# Designing a minibinder against a glucan endo-1,3-β-D-glucosidase

The binder covered a surface of strands, helices and loops on a glucan endo-1,3-β-D-glucosidase from fabids, where aromatic and aliphatic side chains lay among charged and polar ones. All structures and outcomes below were predicted by computation, not measured.

Target sequence: MCWLTDAQIGMCYDTLGDNLPPASSNIELILGVPNIDLQSLATFPNNAITWVQNNVLDFLPSVKIKYIAIGNEVNPSKESSKFAKYVLPAIQNIYKAIRAKGLQDRIKVTTAIDMSMLGNTYPPSQGSFRDDVKSYIKPIIGYLVYANAPLLANVYPYYGCGIRGKYKYKNLFDAMLDSVHAVIDNTEIGYVDVVVSESGWPSDGGSDASYYNAKTFLNNLIRRAKTGSPRRPSKPTEIYIFAMFDENQKVSGIENHFGLFSANKKKKYPFNFSG

Starting binder, 70 residues: GSYTMYMRIEGSDDEEILEVLEKAEEFAEALEKRDKEGPELKEEAKKAAERLGKAAEKAPLAIVEIKIRR

The predicted pose of the binder on its target:
């Protein structure tokens, strides 16, 4: 949320509060590559070089890319399976282009998964990737360890196992996040940070989608972002809230109601992230 | 192909943050137009990036993270 302050960056985990550059550099981006573009970047390394020029270098220093997300929610056991063979090669080609510019410590090349990749995760500590995705995801984990890059995970308790009431919200988010931590740890490949690249709650348009449920969820999320999870208590979680503004482009139910601000740019919730 | 913007924002009053969000939206729209209509619009995208960076200077603790997804 817009008030995630020194508690996430400076107090326990982040020296950036002490070393924050002059105000000119506060913008950090996750820039995604759509699944349909993966084959080109995987097949033709020169296309990856061009992509980095057009989408990263052209905008420095005005904005900083923090993560390049190569593909989104690709799952070899689902409809997106047709993209799975391109994810790692596209990652590698983009990473080489980033490294050739000396940017690999500032810009991390990675991918975003959702919870469909996980097998039975109750309790979270026994979590593992589904067997039918292991041959896909394990080489990607190996790359992430090598490149010192995090895995991005889209974590939405709203879609989870029958969330009811605010108490269940807290427990389910923690459980889902630590399930992702556990499935990575249980590969025994190496340590990988998890960044929650999407999380949110709709205020309307569906079952349990209400102003009060969204407000409660987001308040609890803000508090969690200031601390580590039970499995990784000393490591605060970087969390990206979906979304900034409500969308009004269609009547798809909940998708129009994830915004922190309304479509007319009015604040929907009285949040204060400064502790 | 529309853009979805994701934010991690810290620190500032509502007006400063909203200005940053508006410039971020303008930047994402400029990227989409460049991708759709051709590379002659890259200068507009660069200018939109500069305006976003300038808005962020007024909100020194705000971190605005944008995810552009299709």
């Amino acid at each position: 949320m817009c008030w995630l302050t020194d508690a996430q960056i400076g107090m326990c985990y982040d020296t950036l509060g002490d070393n924050l550059p002059p105000a000119s550099s506060n913008i950090e981006l996750i820039l995604g590559v759509p699944n349909i573009d993966l084959q080109s970047l995987a097949t033709f390394p020169n296309n990856a070089i061009t992509w980095v020029q057009n989408n990263v270098l052209d905008f420095l220093p005005s904005v900083k890319i923090k993560y390049i997300a190569i593909g989104n929610e690709v799952n070899p056991s689902k409809e997106s399976s047709k993209f799975a063979k391109y994810v790692l090669p596209a990652i590698q080609n983009i990473y080489k282009a980033i490294r050739a510019k000396g940017l690999q410590d500032r810009i991390k090349v990675t991918t975003a998964i959702d919870m469909s990749m996980l097998g039975n995760t109750y309790p979270p500590s026994q979590g593992s990737f589904r067997d039918d995705v292991k041959s896909y995801i394990k080489p990607i984990i190996g790359y992430l360890v090598y490149a010192n890059a995090p895995l991005l995970a889209n974590v939405y308790p709203y879609y989870g196992c029958g969330i009811r009431g605010k108490y269940k919200y807290k427990n389910l988010f923690d459980a889902m996040l630590d399930s992702v931590h556990a499935v990575i740890d249980n590969t025994e490949i190496g340590y990988v940070d998890v960044v929650v690249s999407e999380s949110g709650w709709p205020s309307d348009g569906g079952s349990d989608a209400s102003y009060y449920n969204a407000k409660t969820f987001l308040n609890n999320l803000i508090r969690r972002a200031k601390t580590g999870s039970p499995r990784r208590p000393s490591k605060p979680t970087e969390i990206y809230i979906f979304a900034m503004f409500d969308e009004n482009q269609k009547v798809s139910g909940i998708e129009n109601h994830f915004g922190l601000f309304s479509a007319n740019k009015k604040k929907k919730y009285p949040f204060n992230f400064s502790g | 192909g529309s853009y979805t913007m994701y934010m991690r924002i810290e620190g500032s009053d509502d007006e400063e943050i909203l200005e940053v969000l508006e410039k971020a939206e303008e930047f994402a729209e400029a990227l989409e137009k460049r991708d759709k209509e051709g590379p002659e619009l890259k200068e507009e995208a660069k200018k939109a990036a500069e305006r976003l960076g300038k808005a962020a200077e007024k909100a020194p603790l705000a971190i605005v993270e944008i995810k552009i997804r299709r």

At the start, the binder's first strand and the early part of its first helix lay against target Phe242, Met244, Phe245 and Phe261. Binder Phe27, Leu31, Ala45, Lys46 and Ala49 gathered around target Phe59. Each variant was built on the best design so far and compared with it.

## 1. Ser2→Thr/Arg34→Leu

With Ser2→Thr/Arg34→Leu, predicted binding weakened. Binder Ser2, in the first strand, had no steady target contact, whereas Arg34, in the first helix, had hydrogen-bonded to target Asn55 and the backbone of Asn54. Leucine cannot make those bonds, a plausible cause, although the substitutions were not separated and the variant could not be placed reliably. Both were discarded.

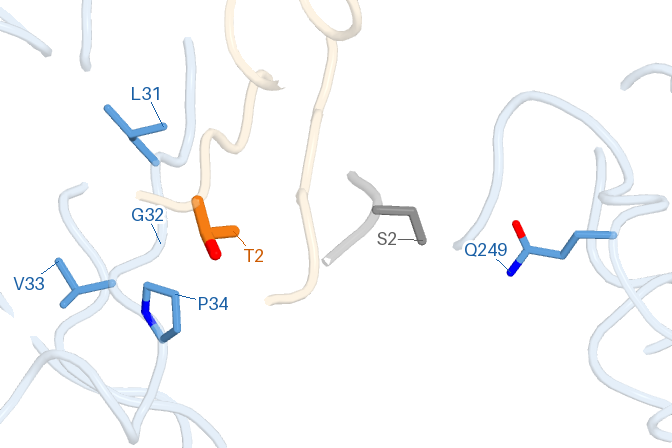
Ser2→Thr laid onto the earlier pose near target Leu31, Pro34 and Gln249, with the old side chain gray, the new one orange and target residues blue. Dashes in these pictures mark polar contacts in a single prediction; the text follows the consensus of the predictions, so the two can differ.

## 2. Ile68→Glu

The Ile68→Glu variant was predicted to bind about as tightly as the starting design. In the binder's second strand, isoleucine had only grazed target Ile30; glutamate rested against Pro34 in a shifted pose. Little contact was at stake, which may explain the tolerance. The starting design was retained.

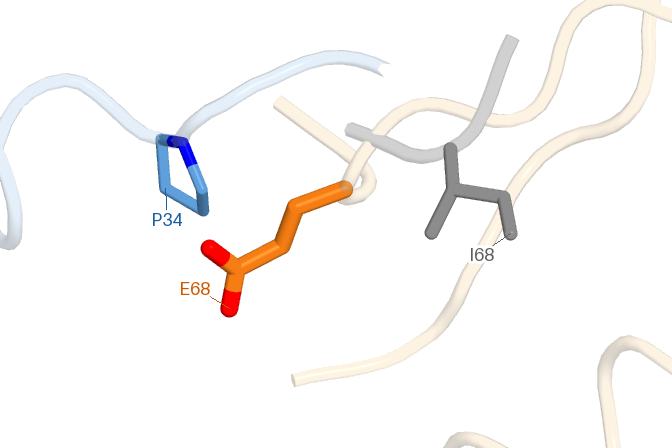
Ile68→Glu beside target Pro34, with the old binder laid onto the new pose.

## 3. Ser12→Leu

Modelling indicated that Ser12→Leu strengthened the interface. Serine, in a binder loop, had brushed target Trp3, and leucine found no steady partner, so direct contact did not explain the gain. The pose shifted: binder Ala62 gained backbone pairing with target Glu28, the Glu57 backbone bonded to target Asn26, and Ile63 met target Lys66, while Phe27 left target Val63. The benefit was probably indirect. Leu12 was carried forward.

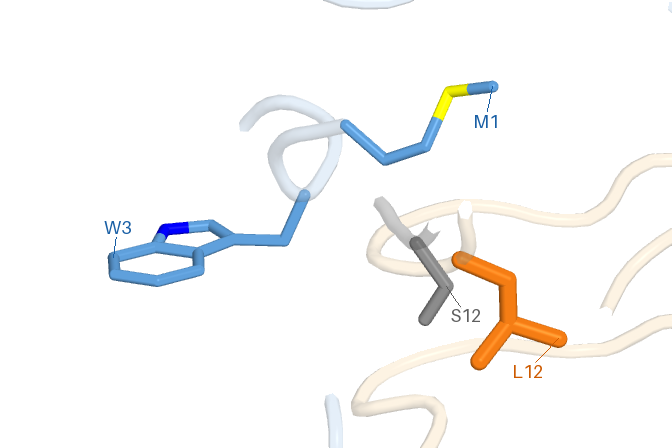
Ser12→Leu with target Met1 and Trp3.

## 4. Glu25→Tyr/Ala45→Tyr

With Glu25→Tyr/Ala45→Tyr, computed binding declined. In the first helix, Tyr25 kept glutamate's contact with target Phe245 and added Trp3, Thr5, Ala7 and Ile9. In the second, Tyr45 kept alanine's contact with target Phe59 and hydrogen-bonded to Asp58. However, the pose moved, separating binder Glu22 from target Lys265 and binder Lys46 from target Phe59. The added bulk may have displaced useful contacts, and neither substitution was kept.

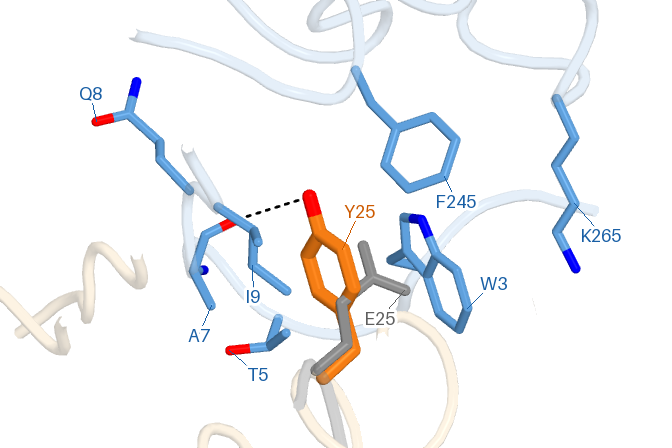
Glu25→Tyr among target residues including Trp3, Ile9, Phe245 and Lys265.

## 5. Glu10→Phe

The Glu10→Phe variant was expected to bind less tightly than the best design so far. Glutamate at this loop position had no steady partner, while phenylalanine reached target Phe273. As the pose changed, binder Glu25 lost target Phe245 and binder Ile63 lost target Lys66. The aromatic contact apparently did not repay the rearrangement, and Glu10 stayed.

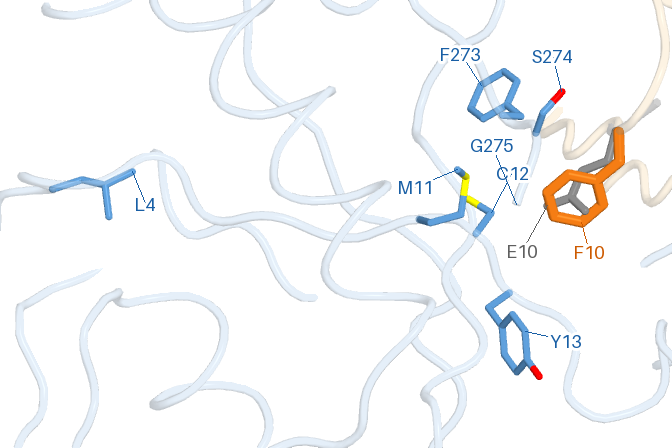
Glu10→Phe near target Leu4, Met11, Tyr13 and Phe273.

## 6. Glu10→Asn

In the model, Glu10→Asn weakened the interface. Neither side chain held a steady target contact, but the pose shifted and binder Ile63 again lost target Lys66. Since both a large hydrophobic and a small polar replacement fared worse, glutamate may have helped indirectly, through its charge or the loop's shape. It was retained.

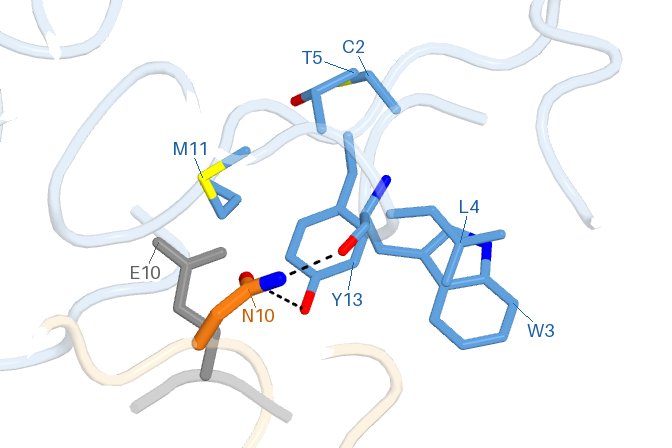
Glu10→Asn near target Trp3, Leu4, Met11 and Tyr13.

## 7. Gly11→Gln

With Gly11→Gln, predicted binding fell. Glycine had no steady contact, and glutamine merely skimmed target Met11. In the altered pose, binder Tyr6 gained target Tyr240 and Ile241, but Leu18 lost target Phe261 and Ile63 lost target Lys66. Glycine permits backbone angles that other residues resist, which this loop may have needed. Gly11 remained.

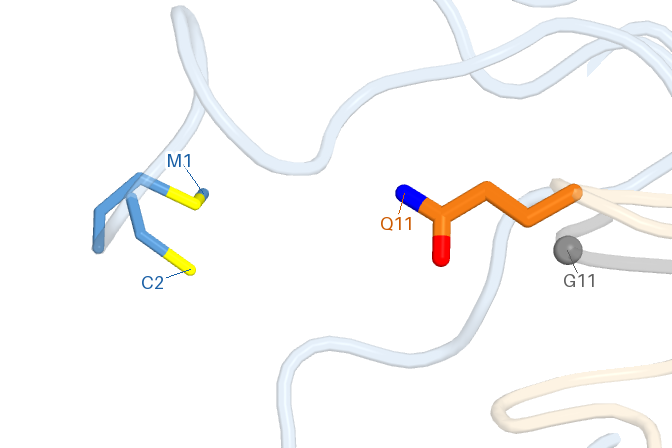
Gly11→Gln with target Met1 and Cys2.

## 8. Ala45→Glu

The Ala45→Glu variant was predicted to bind far less tightly. Binder Ala45 had set its methyl group against target Phe59; with glutamate, no dependable binding arrangement emerged. A larger, charged side chain probably suited neither that hydrophobic ring nor the neighbouring acidic Asp58. The variant was discarded.

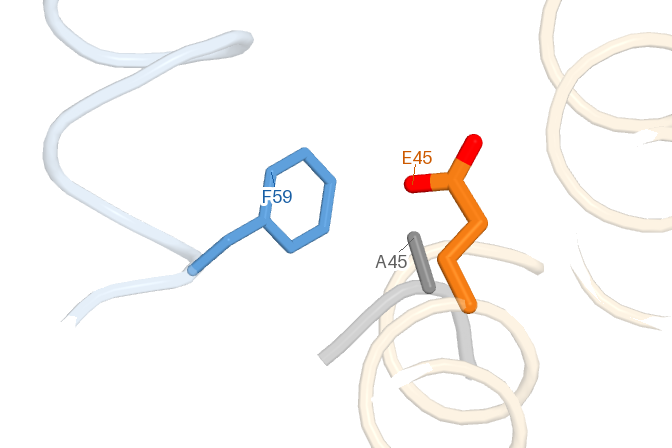
Ala45→Glu beside target Phe59.

## 9. Ala62→Val

Modelling showed Ala62→Val strengthening the interface. In the second strand, alanine had touched target Ile27 and paired with the Glu28 backbone. Valine preserved both interactions and added backbone pairing with target Asn26, although binder Asp14 lost its packing against target Lys267. Valine's β-branched side chain favors an extended backbone and plausibly steadied the strand pairing. Val62 was carried forward.

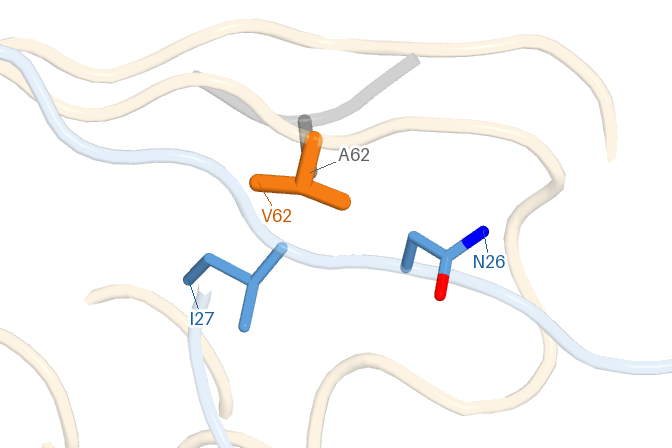
Ala62→Val beside target Asn26 and Ile27.

## 10. Leu18→Phe/Leu31→Phe

With Leu18→Phe/Leu31→Phe, computed binding weakened greatly. Both sites lay in the first helix. Leu18 had nestled against target Phe261, whereas Phe18 only grazed Lys265. Phe31 kept leucine's contact with target Phe59 and added target Leu31 and Asn55. Elsewhere, binder Glu22 lost its salt bridge to target Lys265, and Lys42 its hydrogen bond to target Asn54. One or both rings may have been too bulky, and both leucines stayed.

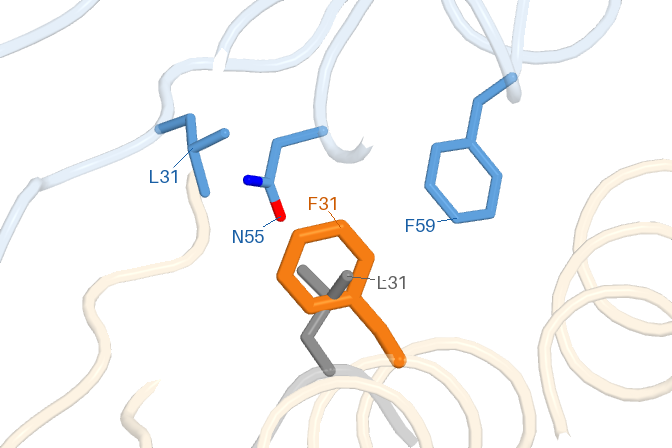
Binder Leu31→Phe with target Leu31, Asn55 and Phe59.

## 11. Glu57→Tyr

The Glu57→Tyr variant was expected to bind less tightly. Late in the second helix, Glu57 had hydrogen-bonded through its backbone to target Ser25. In the shifted pose, tyrosine made only glancing contact with target Asp14, Pro22 and Asn26. The substitution thus seemed to disturb a backbone interaction without supplying firm packing, and it was not kept.

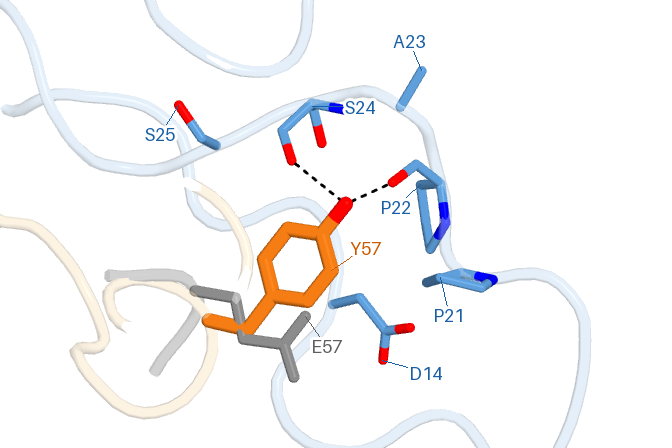
Glu57→Tyr near target Asp14, Pro22, Ser24 and Ser25.

## 12. Glu25→Pro/Lys42→Arg

In the model, Glu25→Pro/Lys42→Arg severely weakened the interface. Binder Glu25 had lain against target Phe245 and formed a salt bridge with Lys265; proline scarcely reached Phe245. In the second helix, Arg42 traded lysine's hydrogen bond to target Asn54 for a salt bridge with Asp58. Proline removes the charge and disrupts helical hydrogen bonding, making it the likelier cause, though it was not tested alone. Both were discarded.

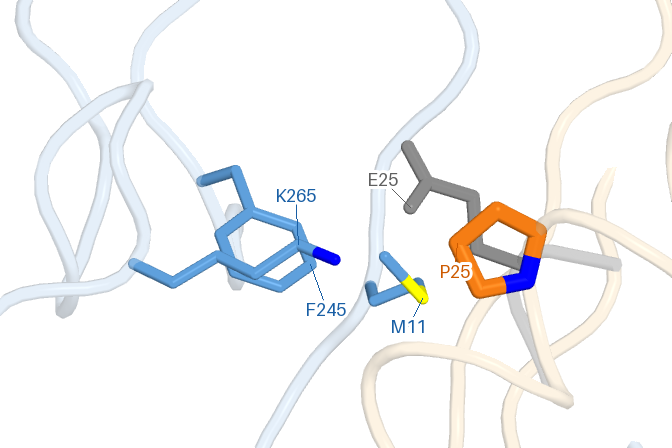
Glu25→Pro with target Met11, Phe245 and Lys265.

## 13. Lys67→Tyr

With Lys67→Tyr, predicted binding dropped sharply. From the second strand, lysine had hydrogen-bonded to target Asn72 and Asn154 and formed a salt bridge with Glu198. Tyrosine replaced this network with contact to target Gly32, and the pose shifted. This polar, acidic site appeared to need a flexible, positively charged side chain, so Lys67 remained.

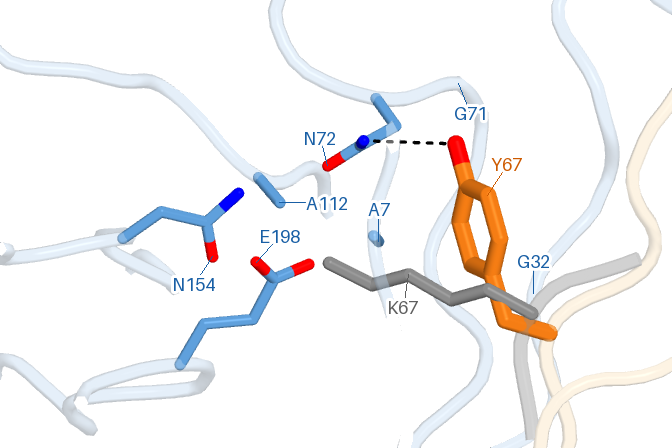
Lys67→Tyr among target residues including Gly32, Asn72, Asn154 and Glu198.

## 14. Ile9→Val/Leu21→Ala

The Ile9→Val/Leu21→Ala variant was predicted to bind more tightly. In the loop, Val9 reached target Phe273, where isoleucine had lacked a steady contact. In the first helix, Ala21 kept leucine's contacts with target Met244 and Phe245 but gave up Phe261. The pose shifted, and binder Asp14 again lay against target Lys267. Smaller side chains may have let the binder settle better, although neither could be credited alone. Both were carried forward.

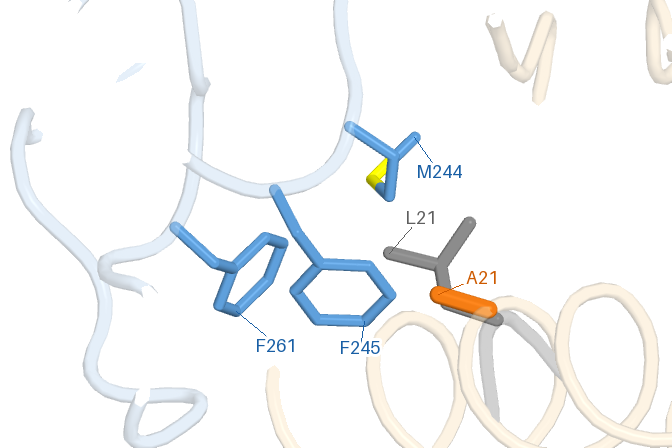
Leu21→Ala with target Met244, Phe245 and Phe261.

## 15. Met7→Phe/Ile63→Thr

Modelling indicated that Met7→Phe/Ile63→Thr greatly weakened the interface. In the first strand, methionine had brushed target Phe273, whereas Phe7 met Met244. In the second, Thr63 kept isoleucine's contacts with target Glu28 and Tyr240 but lost Lys66. Shorter and more polar, threonine may have filled this site poorly, though the new ring could also have driven the accompanying shift in pose. Neither was kept.

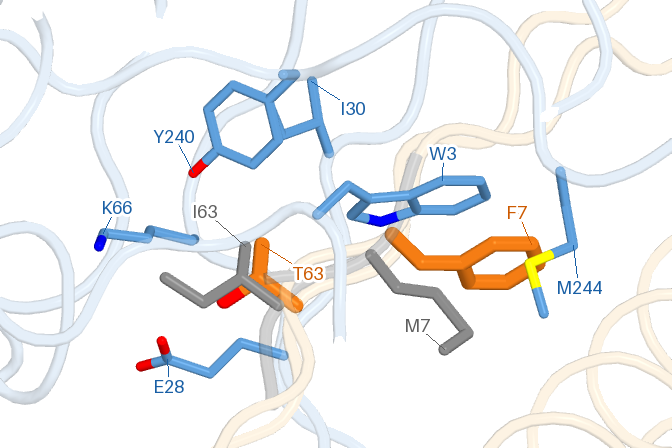
Met7→Phe/Ile63→Thr with target residues including Glu28, Lys66, Tyr240 and Met244.

## 16. Asp14→Pro/Glu65→Tyr

With Asp14→Pro/Glu65→Tyr, computed binding fell steeply. Early in the first helix, Asp14 had formed a salt bridge with target Lys267; proline made no steady contact. In the second strand, Tyr65 retained glutamate's contact with target Ile30 but not Ser197. Binder Glu22 also left target Lys265 as the pose moved. Lost charge pairing may have contributed, and both substitutions were discarded.

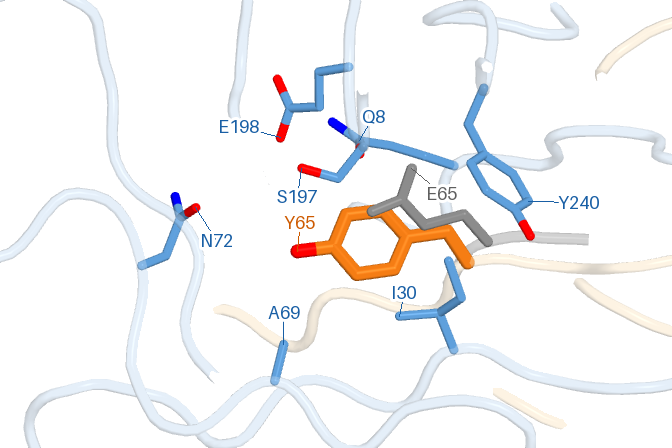
Glu65→Tyr among target residues including Ile30, Ser197, Glu198 and Tyr240.

## 17. Ala45→Val/Glu65→Pro

The Ala45→Val/Glu65→Pro variant was expected to bind far less tightly. Val45 still touched target Phe59, but binder Lys46 no longer did. Pro65 exchanged glutamate's contacts with target Ile30 and Ser197 for Tyr240 in a changed pose. Proline may have distorted the paired strand, or valine may have crowded Phe59; their effects were not separated. Neither was kept.

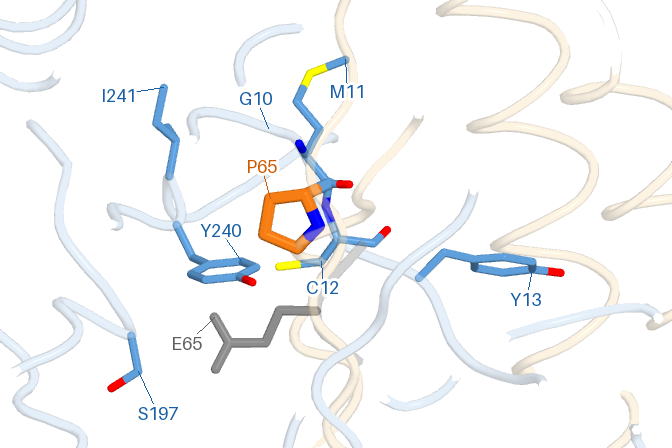
Glu65→Pro near target Met11, Ser197, Tyr240 and Ile241.

## What this target wants from a binder

The best design was variant 14, carrying Ile9→Val/Ser12→Leu/Leu21→Ala/Ala62→Val. It was predicted to bind far better than the starting design, with a confidently modelled interface.

Final binder: GSYTMYMRVEGLDDEEILEVAEKAEEFAEALEKRDKEGPELKEEAKKAAERLGKAAEKAPLVIVEIKIRR

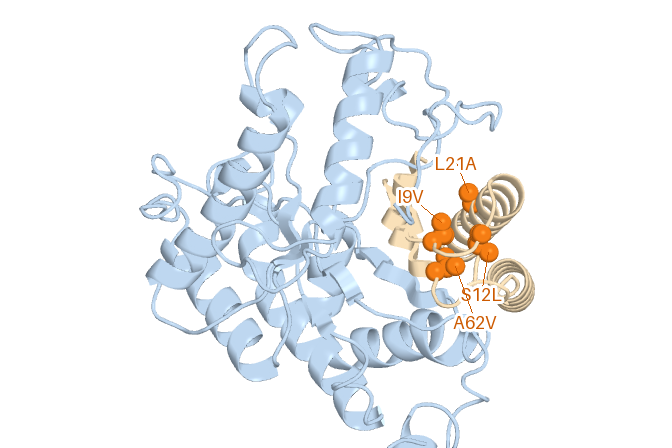
The final complex, with the target pale blue, the binder pale orange and the side chains that differ from the start as orange spheres.

The predictions favored a binder strand paired with the target's backbone from Asn26 to Gly32, through β-branched Val62, Val64 and Ile66. On that strand, Lys67 supplied a positive charge for target Glu198 and a hydrogen bond to Asn72, while hydrophobic Ile63 lay against target Glu28, Lys66 and Tyr240.

Two hydrophobic patches supported this pairing. Target Phe59 took binder Phe27, Leu31, Lys46 and the small Ala45 and Ala49. Target Met244, Phe245 and Phe261 took aliphatic Ile17, Leu18 and Ala21, with Val9 against target Phe273. Around them, the favored designs kept acidic Asp14, Glu22 and Glu25 near target Lys265 and Lys267, and hydrogen-bond donors Arg34 and Lys42 near target Asn54 and Asn55.

The predictions disfavored an acidic residue at binder position 45, loss of Lys67, and the replacements tried at Glu10, Gly11 and Glu57. Every variant that introduced a proline or an aromatic ring also fared worse, although many carried a second substitution. Preserving backbone pairing and close, modest-sized side chains was favored over adding bulk to gain contacts.